The target is a DUF4265 domain-containing protein from Cronobacter.

Target sequence: MLNNSAFDSQYIKATYHLNQDDDGYELDNIPFFVYGVSKGDVLAFQKNKDEFVASSVLKNNGHSTMRMYMNVEHRKNAVIYALQLLGGFTNSAVTSPLFSLDIPPEISFAAIDRFLKEKMNEGILDYEDACLQHAGIDAERIKQCKALINIKYFNH

Starting nanobody, numbered sequentially along the chain: QVQLVESGGGLVQAGGSLRLSCAASGSSFIVLRSGWYRQAPGKERELVAAIFQNGSTRYADSVKGRFTISRDNAKNTVYLQMNSLKPEDTAVYYCNFIILDLVSPDNPAAMYWGKGTPVTVSS

A model of the two together, with the target as the first chain:
Amino acid sequence: MLNNSAFDSQYIKATYHLNQDDDGYELDNIPFFVYGVSKGDVLAFQKNKDEFVASSVLKNNGHSTMRMYMNVEHRKNAVIYALQLLGGFTNSAVTSPLFSLDIPPEISFAAIDRFLKEKMNEGILDYEDACLQHAGIDAERIKQCKALINIKYFNH
Amino acid sequence: QVQLVESGGGLVQAGGSLRLSCAASGSSFIVLRSGWYRQAPGKERELVAAIFQNGSTRYADSVKGRFTISRDNAKNTVYLQMNSLKPEDTAVYYCNFIILDLVSPDNPAAMYWGKGTPVTVSS
Repeated sequence: MLNNSAFDSQYIKATYHLNQDDDGYELDNIPFFVYGVSKGDVLAFQKNKDEFVASSVLKNNGHSTMRMYMNVEHRKNAVIYALQLLGGFTNSAVTSPLFSLDIPPEISFAAIDRFLKEKMNEGILDYEDACLQHAGIDAERIKQCKALINIKYFNH
Repeated sequence: QVQLVESGGGLVQAGGSLRLSCAASGSSFIVLRSGWYRQAPGKERELVAAIFQNGSTRYADSVKGRFTISRDNAKNTVYLQMNSLKPEDTAVYYCNFIILDLVSPDNPAAMYWGKGTPVTVSS
């Protein structure tokens, strides 16, 4: 299931990207409802009836993706601002307690993870790993988030 | 609309076990996260355990190794198996679902809370 929201964030938008060795589609948004892919990854797609389905990840591009579940909704904007100061980018619907976070490869995963763990311990949010590509992350943690790569893209 | 029905609480002696269940009823939705929070008298509500769409789980440090969260996706039901119960586990337990509503374009994901299930662990 691709990014499935009521607006454009329902689906993973992919920008088709040709490179020297591959034909694929570069993901140009922050994934919202899928696991195992991040912004910047190059995906292979196949048409399956009236669906355009990602069949594999051709190339990772070093981004990690997390999803935040706000327990204290009025703190959402402050958390987003802090994550942006740490170098993250967010995809959020205004009224939703849920948002996704893109961590570019040059940004400290450890600093962001430490901040999120602190807010989770305070009861302000929970978070989950959607796709982890940064170096130095515990192998068991990475293994757990790689379990679900089944992505659909719907043409509008 | 989504309704949550909790069951399984009660009075138990220390060292005992209880199993909580919480079913989400309704139509046309996807469960993104489900789980359990608890609130003891005079304390803040705290996360006990959560299970995410991909099956990964999260536990509070105070319950790791004693509590197990699980689910039945066909029934949209989440379970909390609580073993080796301690008096410190005495609280009202609330189930919590984050649900993507496929028919409501204004609020596609929302948080739902159960009414609460009392659990008392006597020494």

None of these binders was made or assayed, so every structure and binding effect below is a prediction.

## Step 1: A109S

A109S, in the binder's CDR3, was disfavored by the calculation. Alanine had only grazed target S96, and with serine the complex could not be modelled with confidence. A hydroxyl may be poorly suited to this spot.

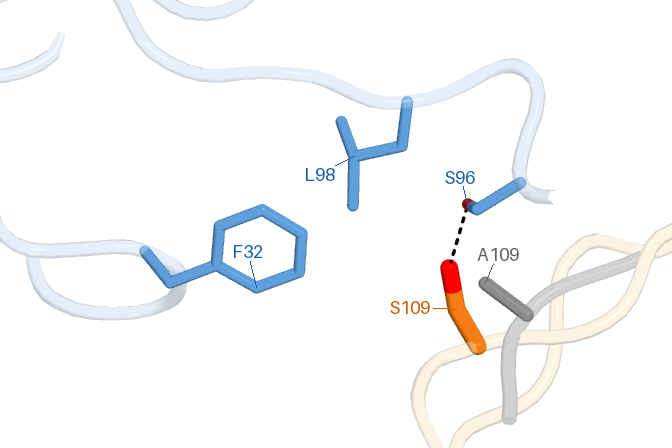
A109S beside target F32, S96 and L98, with the old side chain gray, the new one orange and target residues blue. Dashes in these pictures mark polar contacts in a single prediction; the discussion ignores those that don't recur across predictions.

## Step 2: R58Q

Predicted affinity fell with R58Q in CDR2. The arginine had rested on target M120 and hydrogen-bonded to the backbone of target Y127. Glutamine gave no reliable binding geometry, perhaps because it is too short to do both jobs.

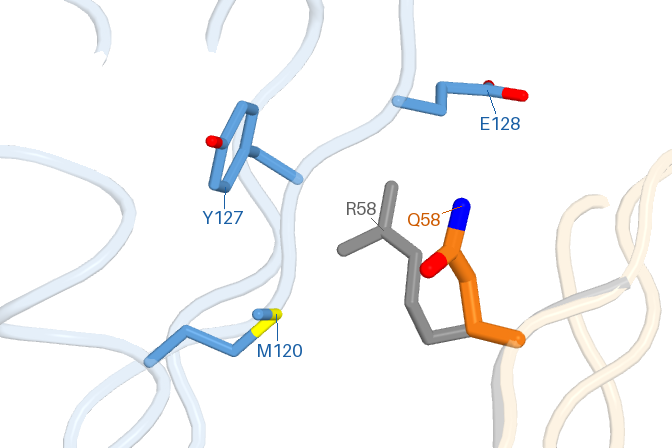
R58Q laid onto the earlier design's pose, with target M120, Y127 and E128.

## Step 3: L32N

The CDR1 change L32N had a negative predicted effect. Leucine had packed against target F33, whereas the asparagine variant could not be placed with confidence. A polar amide is probably a poor partner for that aromatic ring.

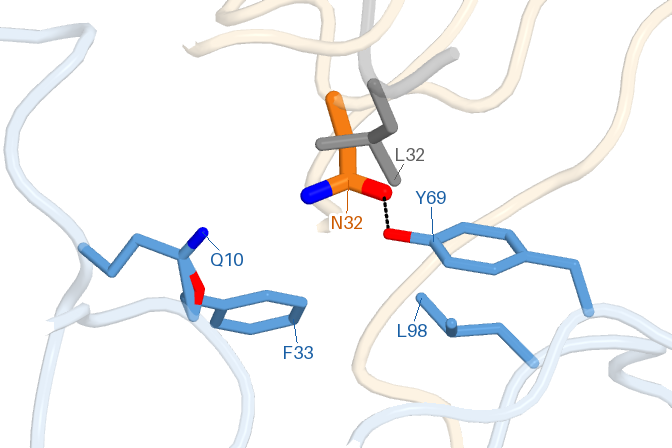
L32N near target Q10, F33, Y69 and L98.

## Step 4: N54F

N54F, in CDR2, was expected to give a weaker binder. Asparagine had lain against target Y35, and with phenylalanine the binding mode became uncertain. The site may not accommodate a bulky ring well.

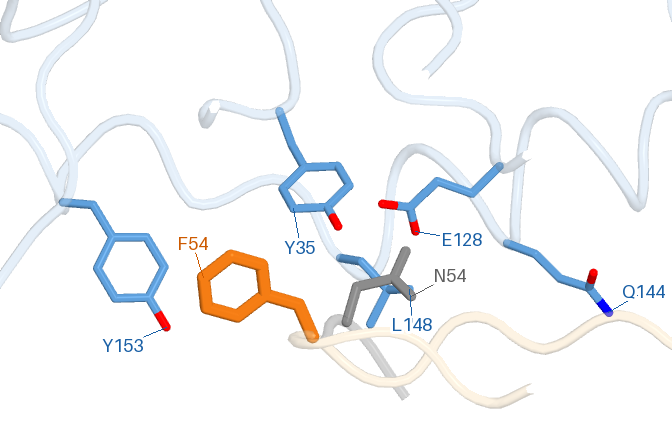
N54F with target Y35, E128, Q144, L148 and Y153.

## Step 5: I30W

The calculation disfavored I30W in CDR1. Isoleucine had made no consistent contact with the target, and the tryptophan variant yielded no dependable complex, so the contacts do not explain the loss.

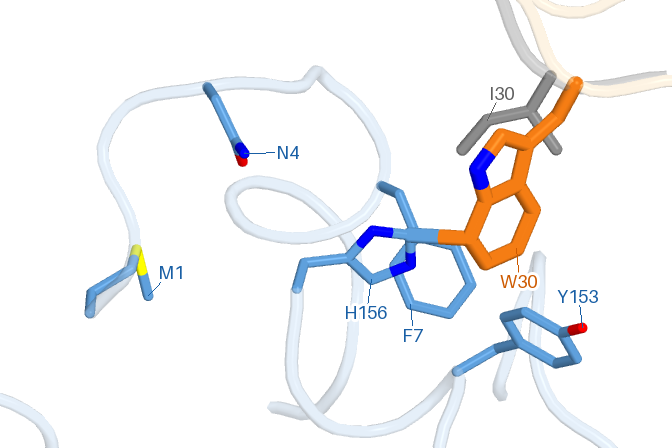
I30W with target M1, N4, F7, Y153 and H156.

## Step 6: A109V

With A109V in CDR3, predicted affinity rose sharply. Where alanine had merely brushed target S96, valine packed against target F33, P97 and L98. This nonpolar patch seems to reward added hydrocarbon, which would also account for the result with serine.

The binder also shifted on the target. Its framework L47 met target M120, while its R58 settled against target Y127 and came close to the like charge of target R141. The A109V variant became the working design.

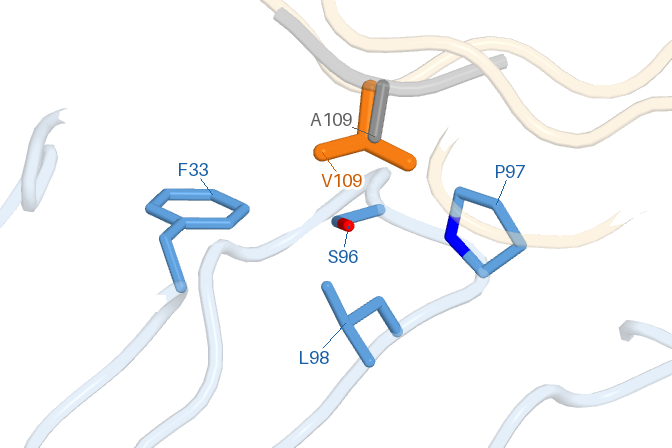
A109V among target F33, S96, P97 and L98.

## Step 7: L100S

The predicted effect of L100S in CDR3 was negative. Leucine had leaned on target F33, but serine kept no regular contact with the target. It was presumably too small and polar to cover the ring.

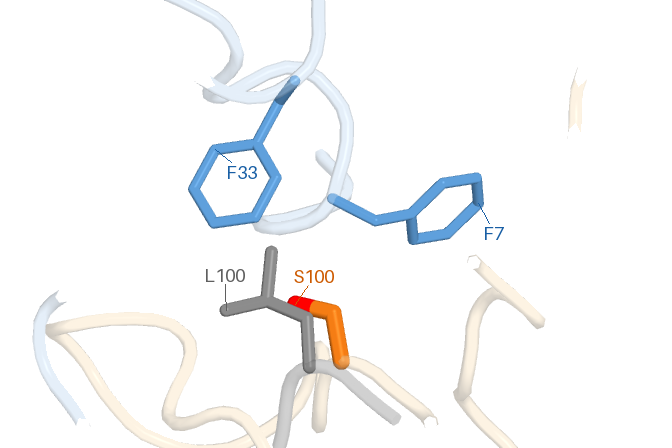
L100S near target F7 and F33.

## Step 8: N54Y

N54Y in CDR2 lowered predicted affinity. In the working design, asparagine touched target Y35 and L148, and tyrosine retained only Y35. Binder Y37 gained a hydrogen bond to target D126 and binder I98 reached target P97, but binder L100 and V109 both came off target F33. Together with N54F, this suggested that a ring here disturbs the wider fit.

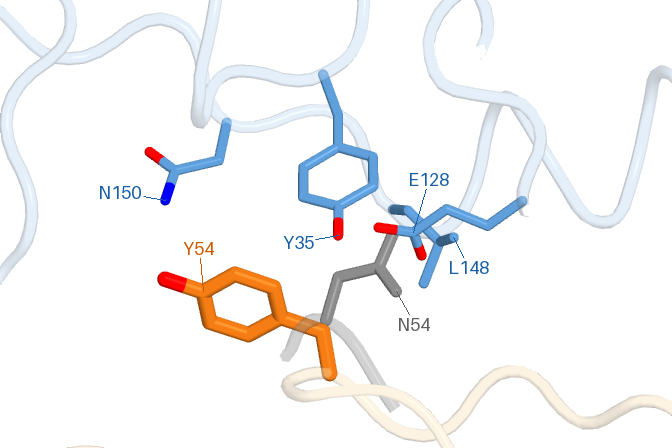
N54Y with target Y35, E128, L148 and N150.

## Step 9: M111F

M111F, also in a binder loop, CDR3, was strongly disfavored by the calculation. Both methionine and phenylalanine packed on target P97, so the contacts offer no explanation. Possibly a flexible chain fits here more easily than a rigid ring.

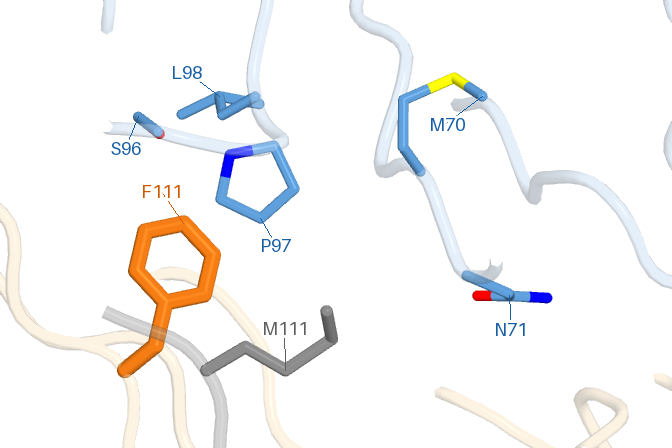
M111F with target M70, N71, S96, P97 and L98.

## Step 10: F52G

Predicted affinity dropped steeply with F52G in CDR2. Phenylalanine had lain against the target strand residues Y69 and E128, and with glycine no trustworthy complex emerged. Removing the side chain probably left a gap and loosened the loop.

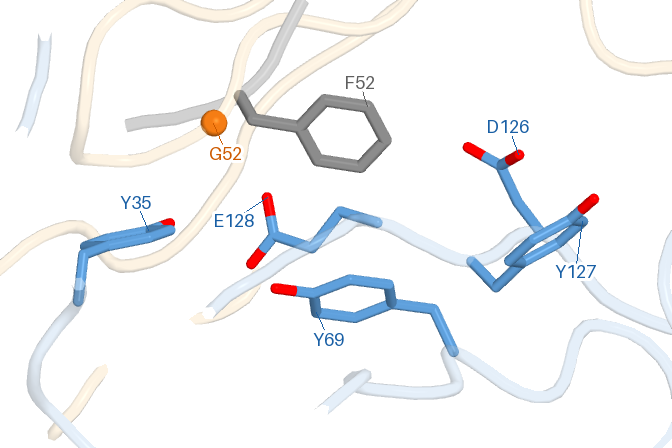
F52G facing target Y35, Y69, D126, Y127 and E128.

## Step 11: F52I

F52I was expected to make a much weaker binder. The ring's packing on target Y69 and E128 gave way to an uncertain placement of the nanobody. Isoleucine is hydrophobic too, so that property alone appeared insufficient.

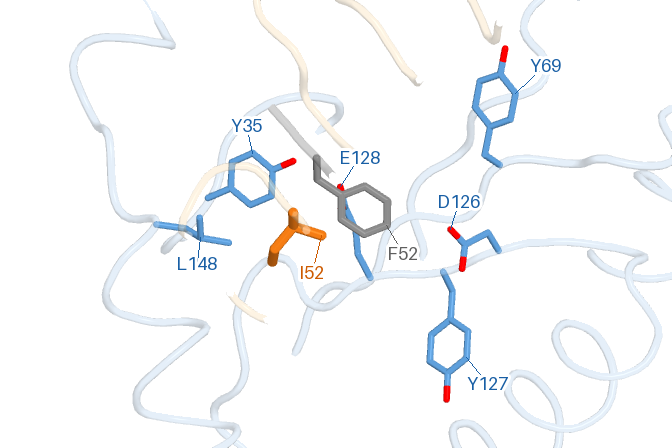
F52I with target Y35, Y69, D126, Y127, E128 and L148.

## Step 12: F52L

For F52L, the predicted effect was strongly negative. Leucine is a closer mimic of phenylalanine, yet this variant also lacked a well-defined binding mode. Target Y69 and E128 may need a broad, flat face to pack against.

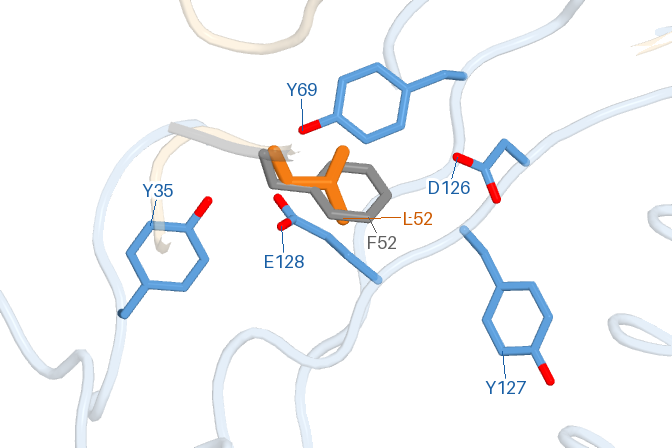
F52L beside target Y35, Y69, D126, Y127 and E128.

## Step 13: R33K

R33K in CDR1 left predicted affinity essentially unchanged. Like arginine, lysine packed on target Y69 and D126 and formed a salt bridge with D126. Binder Y37 also picked up a hydrogen bond to that aspartate. A long, positive side chain of either kind seemed adequate, and the working design kept arginine.

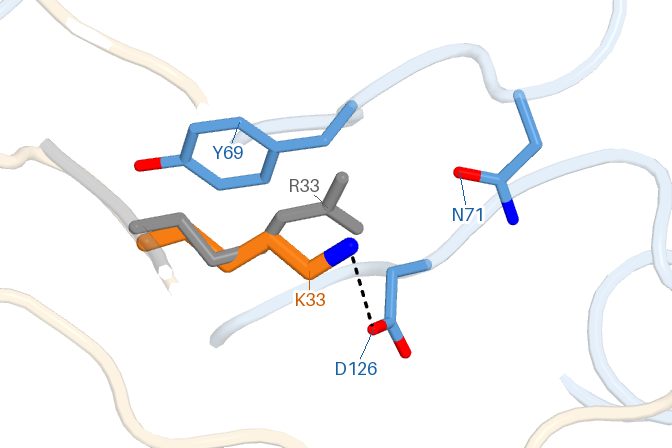
R33K with target Y69, N71 and D126.

## Step 14: F52K

The calculation weighed heavily against F52K in CDR2. Phenylalanine had packed on target Y69 and E128. Lysine could in principle have paired with the glutamate, but no convincing complex was found. Charge apparently could not stand in for the ring.

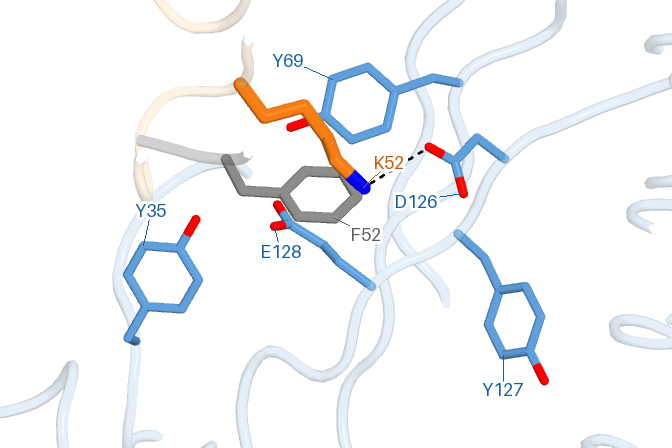
F52K near target Y35, Y69, D126, Y127 and E128.

## Step 15: L32F

L32F in CDR1 brought a large fall in predicted affinity. The new ring touched target F33 as leucine had, but binder L100 lost target F33 and binder V109 lost target P97. The extra bulk may have displaced CDR3. With L32N, this pointed to a need for a medium-sized nonpolar residue.

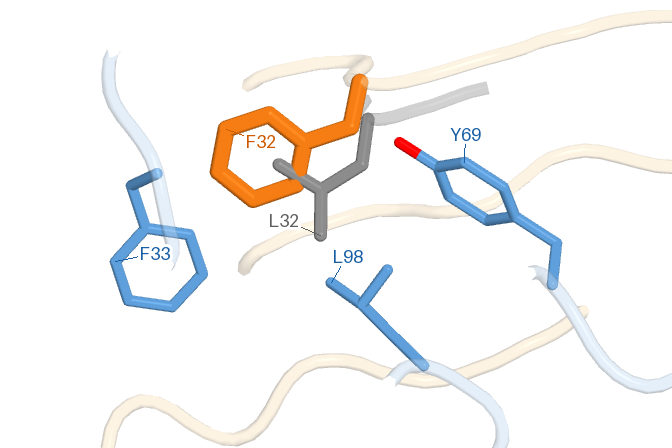
L32F with target F33, Y69 and L98.

## Step 16: L100Y

The L100Y variant, changed in CDR3, was expected to be a stronger binder. Tyrosine kept leucine's contact with target F33 and extended to target I12, probably covering more nonpolar surface. Binder Y37 also hydrogen-bonded to target D126, binder F52 packed on the same aspartate, and binder N54 made a backbone hydrogen bond with target Y35. L100Y joined A109V in the working design.

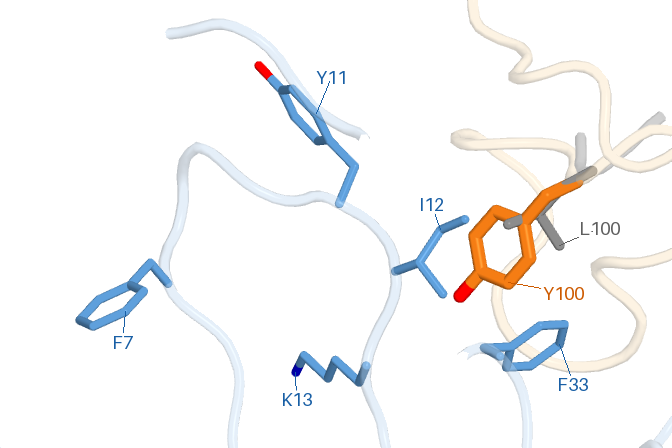
L100Y with target F7, Y11, I12, K13 and F33.

## Step 17: Q53L

Q53L in CDR2 was favored by the calculation. Glutamine had only skimmed target I12 and Y35, whereas leucine packed against target Y35 and I151. The better hydrophobic match seemed to outweigh the loss of the backbone hydrogen bond between binder N54 and target Y35. The change was carried forward.

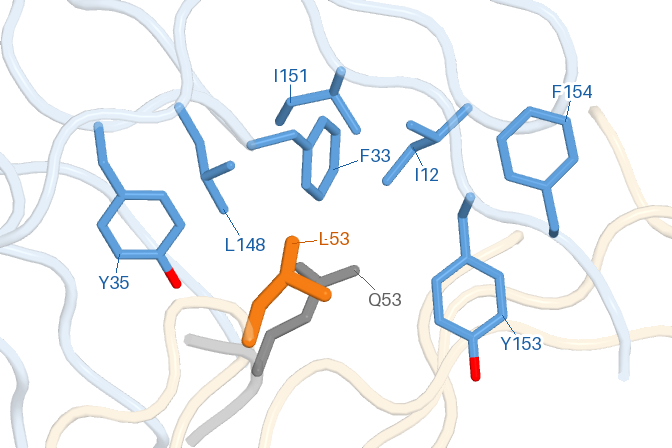
Q53L among target I12, F33, Y35, L148, I151, Y153 and F154.

## Step 18: Y100S

Y100S in CDR3 sharply reduced predicted affinity. Tyrosine had spanned target I12 and F33, while serine made only glancing contact with F33. Binder framework W113 also left target N71. The order of tyrosine, then leucine, then serine suggested that this site rewards a large packing surface.

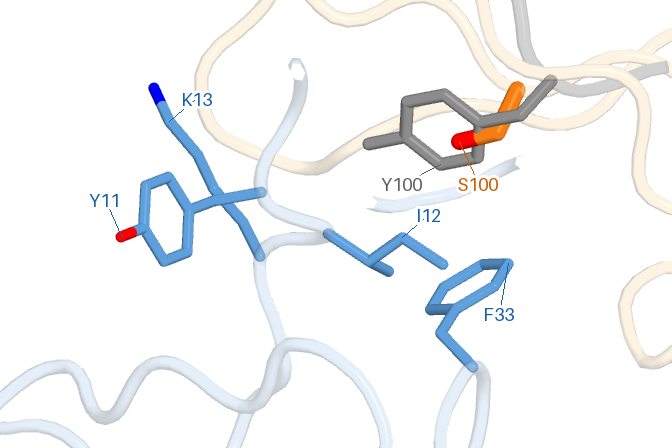
Y100S near target Y11, I12, K13 and F33.

## The resulting design

The best design combined Q53L, L100Y and A109V. It was expected to be a much stronger binder than the starting nanobody, and its interface was modelled with confidence.

Final sequence: QVQLVESGGGLVQAGGSLRLSCAASGSSFIVLRSGWYRQAPGKERELVAAIFLNGSTRYADSVKGRFTISRDNAKNTVYLQMNSLKPEDTAVYYCNFIIYDLVSPDNPVAMYWGKGTPVTVSS

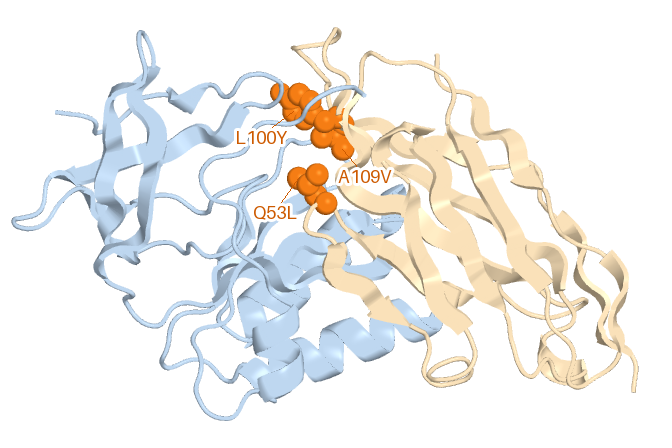
The final complex, with the target pale blue, the binder pale orange and side chains that differ from the start as orange spheres.

## What the target wants

The predictions favor close nonpolar packing around target F33. Three binder residues shared that ring: leucine at 32, tyrosine at 100, which also reached target I12, and valine at 109, which also covered target P97 and L98. Nearby, leucine at binder position 53 suited target Y35 and I151.

Along the target strands, the predictions favor phenylalanine at binder position 52, against target Y69 and D126 through E128. None of the non-aromatic replacements tried could substitute for it. Arginine or lysine served at binder position 33, opposite target D126. Arginine was preferred to glutamine at 58, where it packed on target M120 and Y127, hydrogen-bonded to the Y127 backbone and, in the final model, formed a salt bridge with target D129.

The calculations argue against small polar residues at binder positions 32, 100 and 109, and against the aromatic replacements tried at 30, 32, 54 and 111. Added bulk was favored only where it found more nonpolar target surface while preserving the neighboring packing.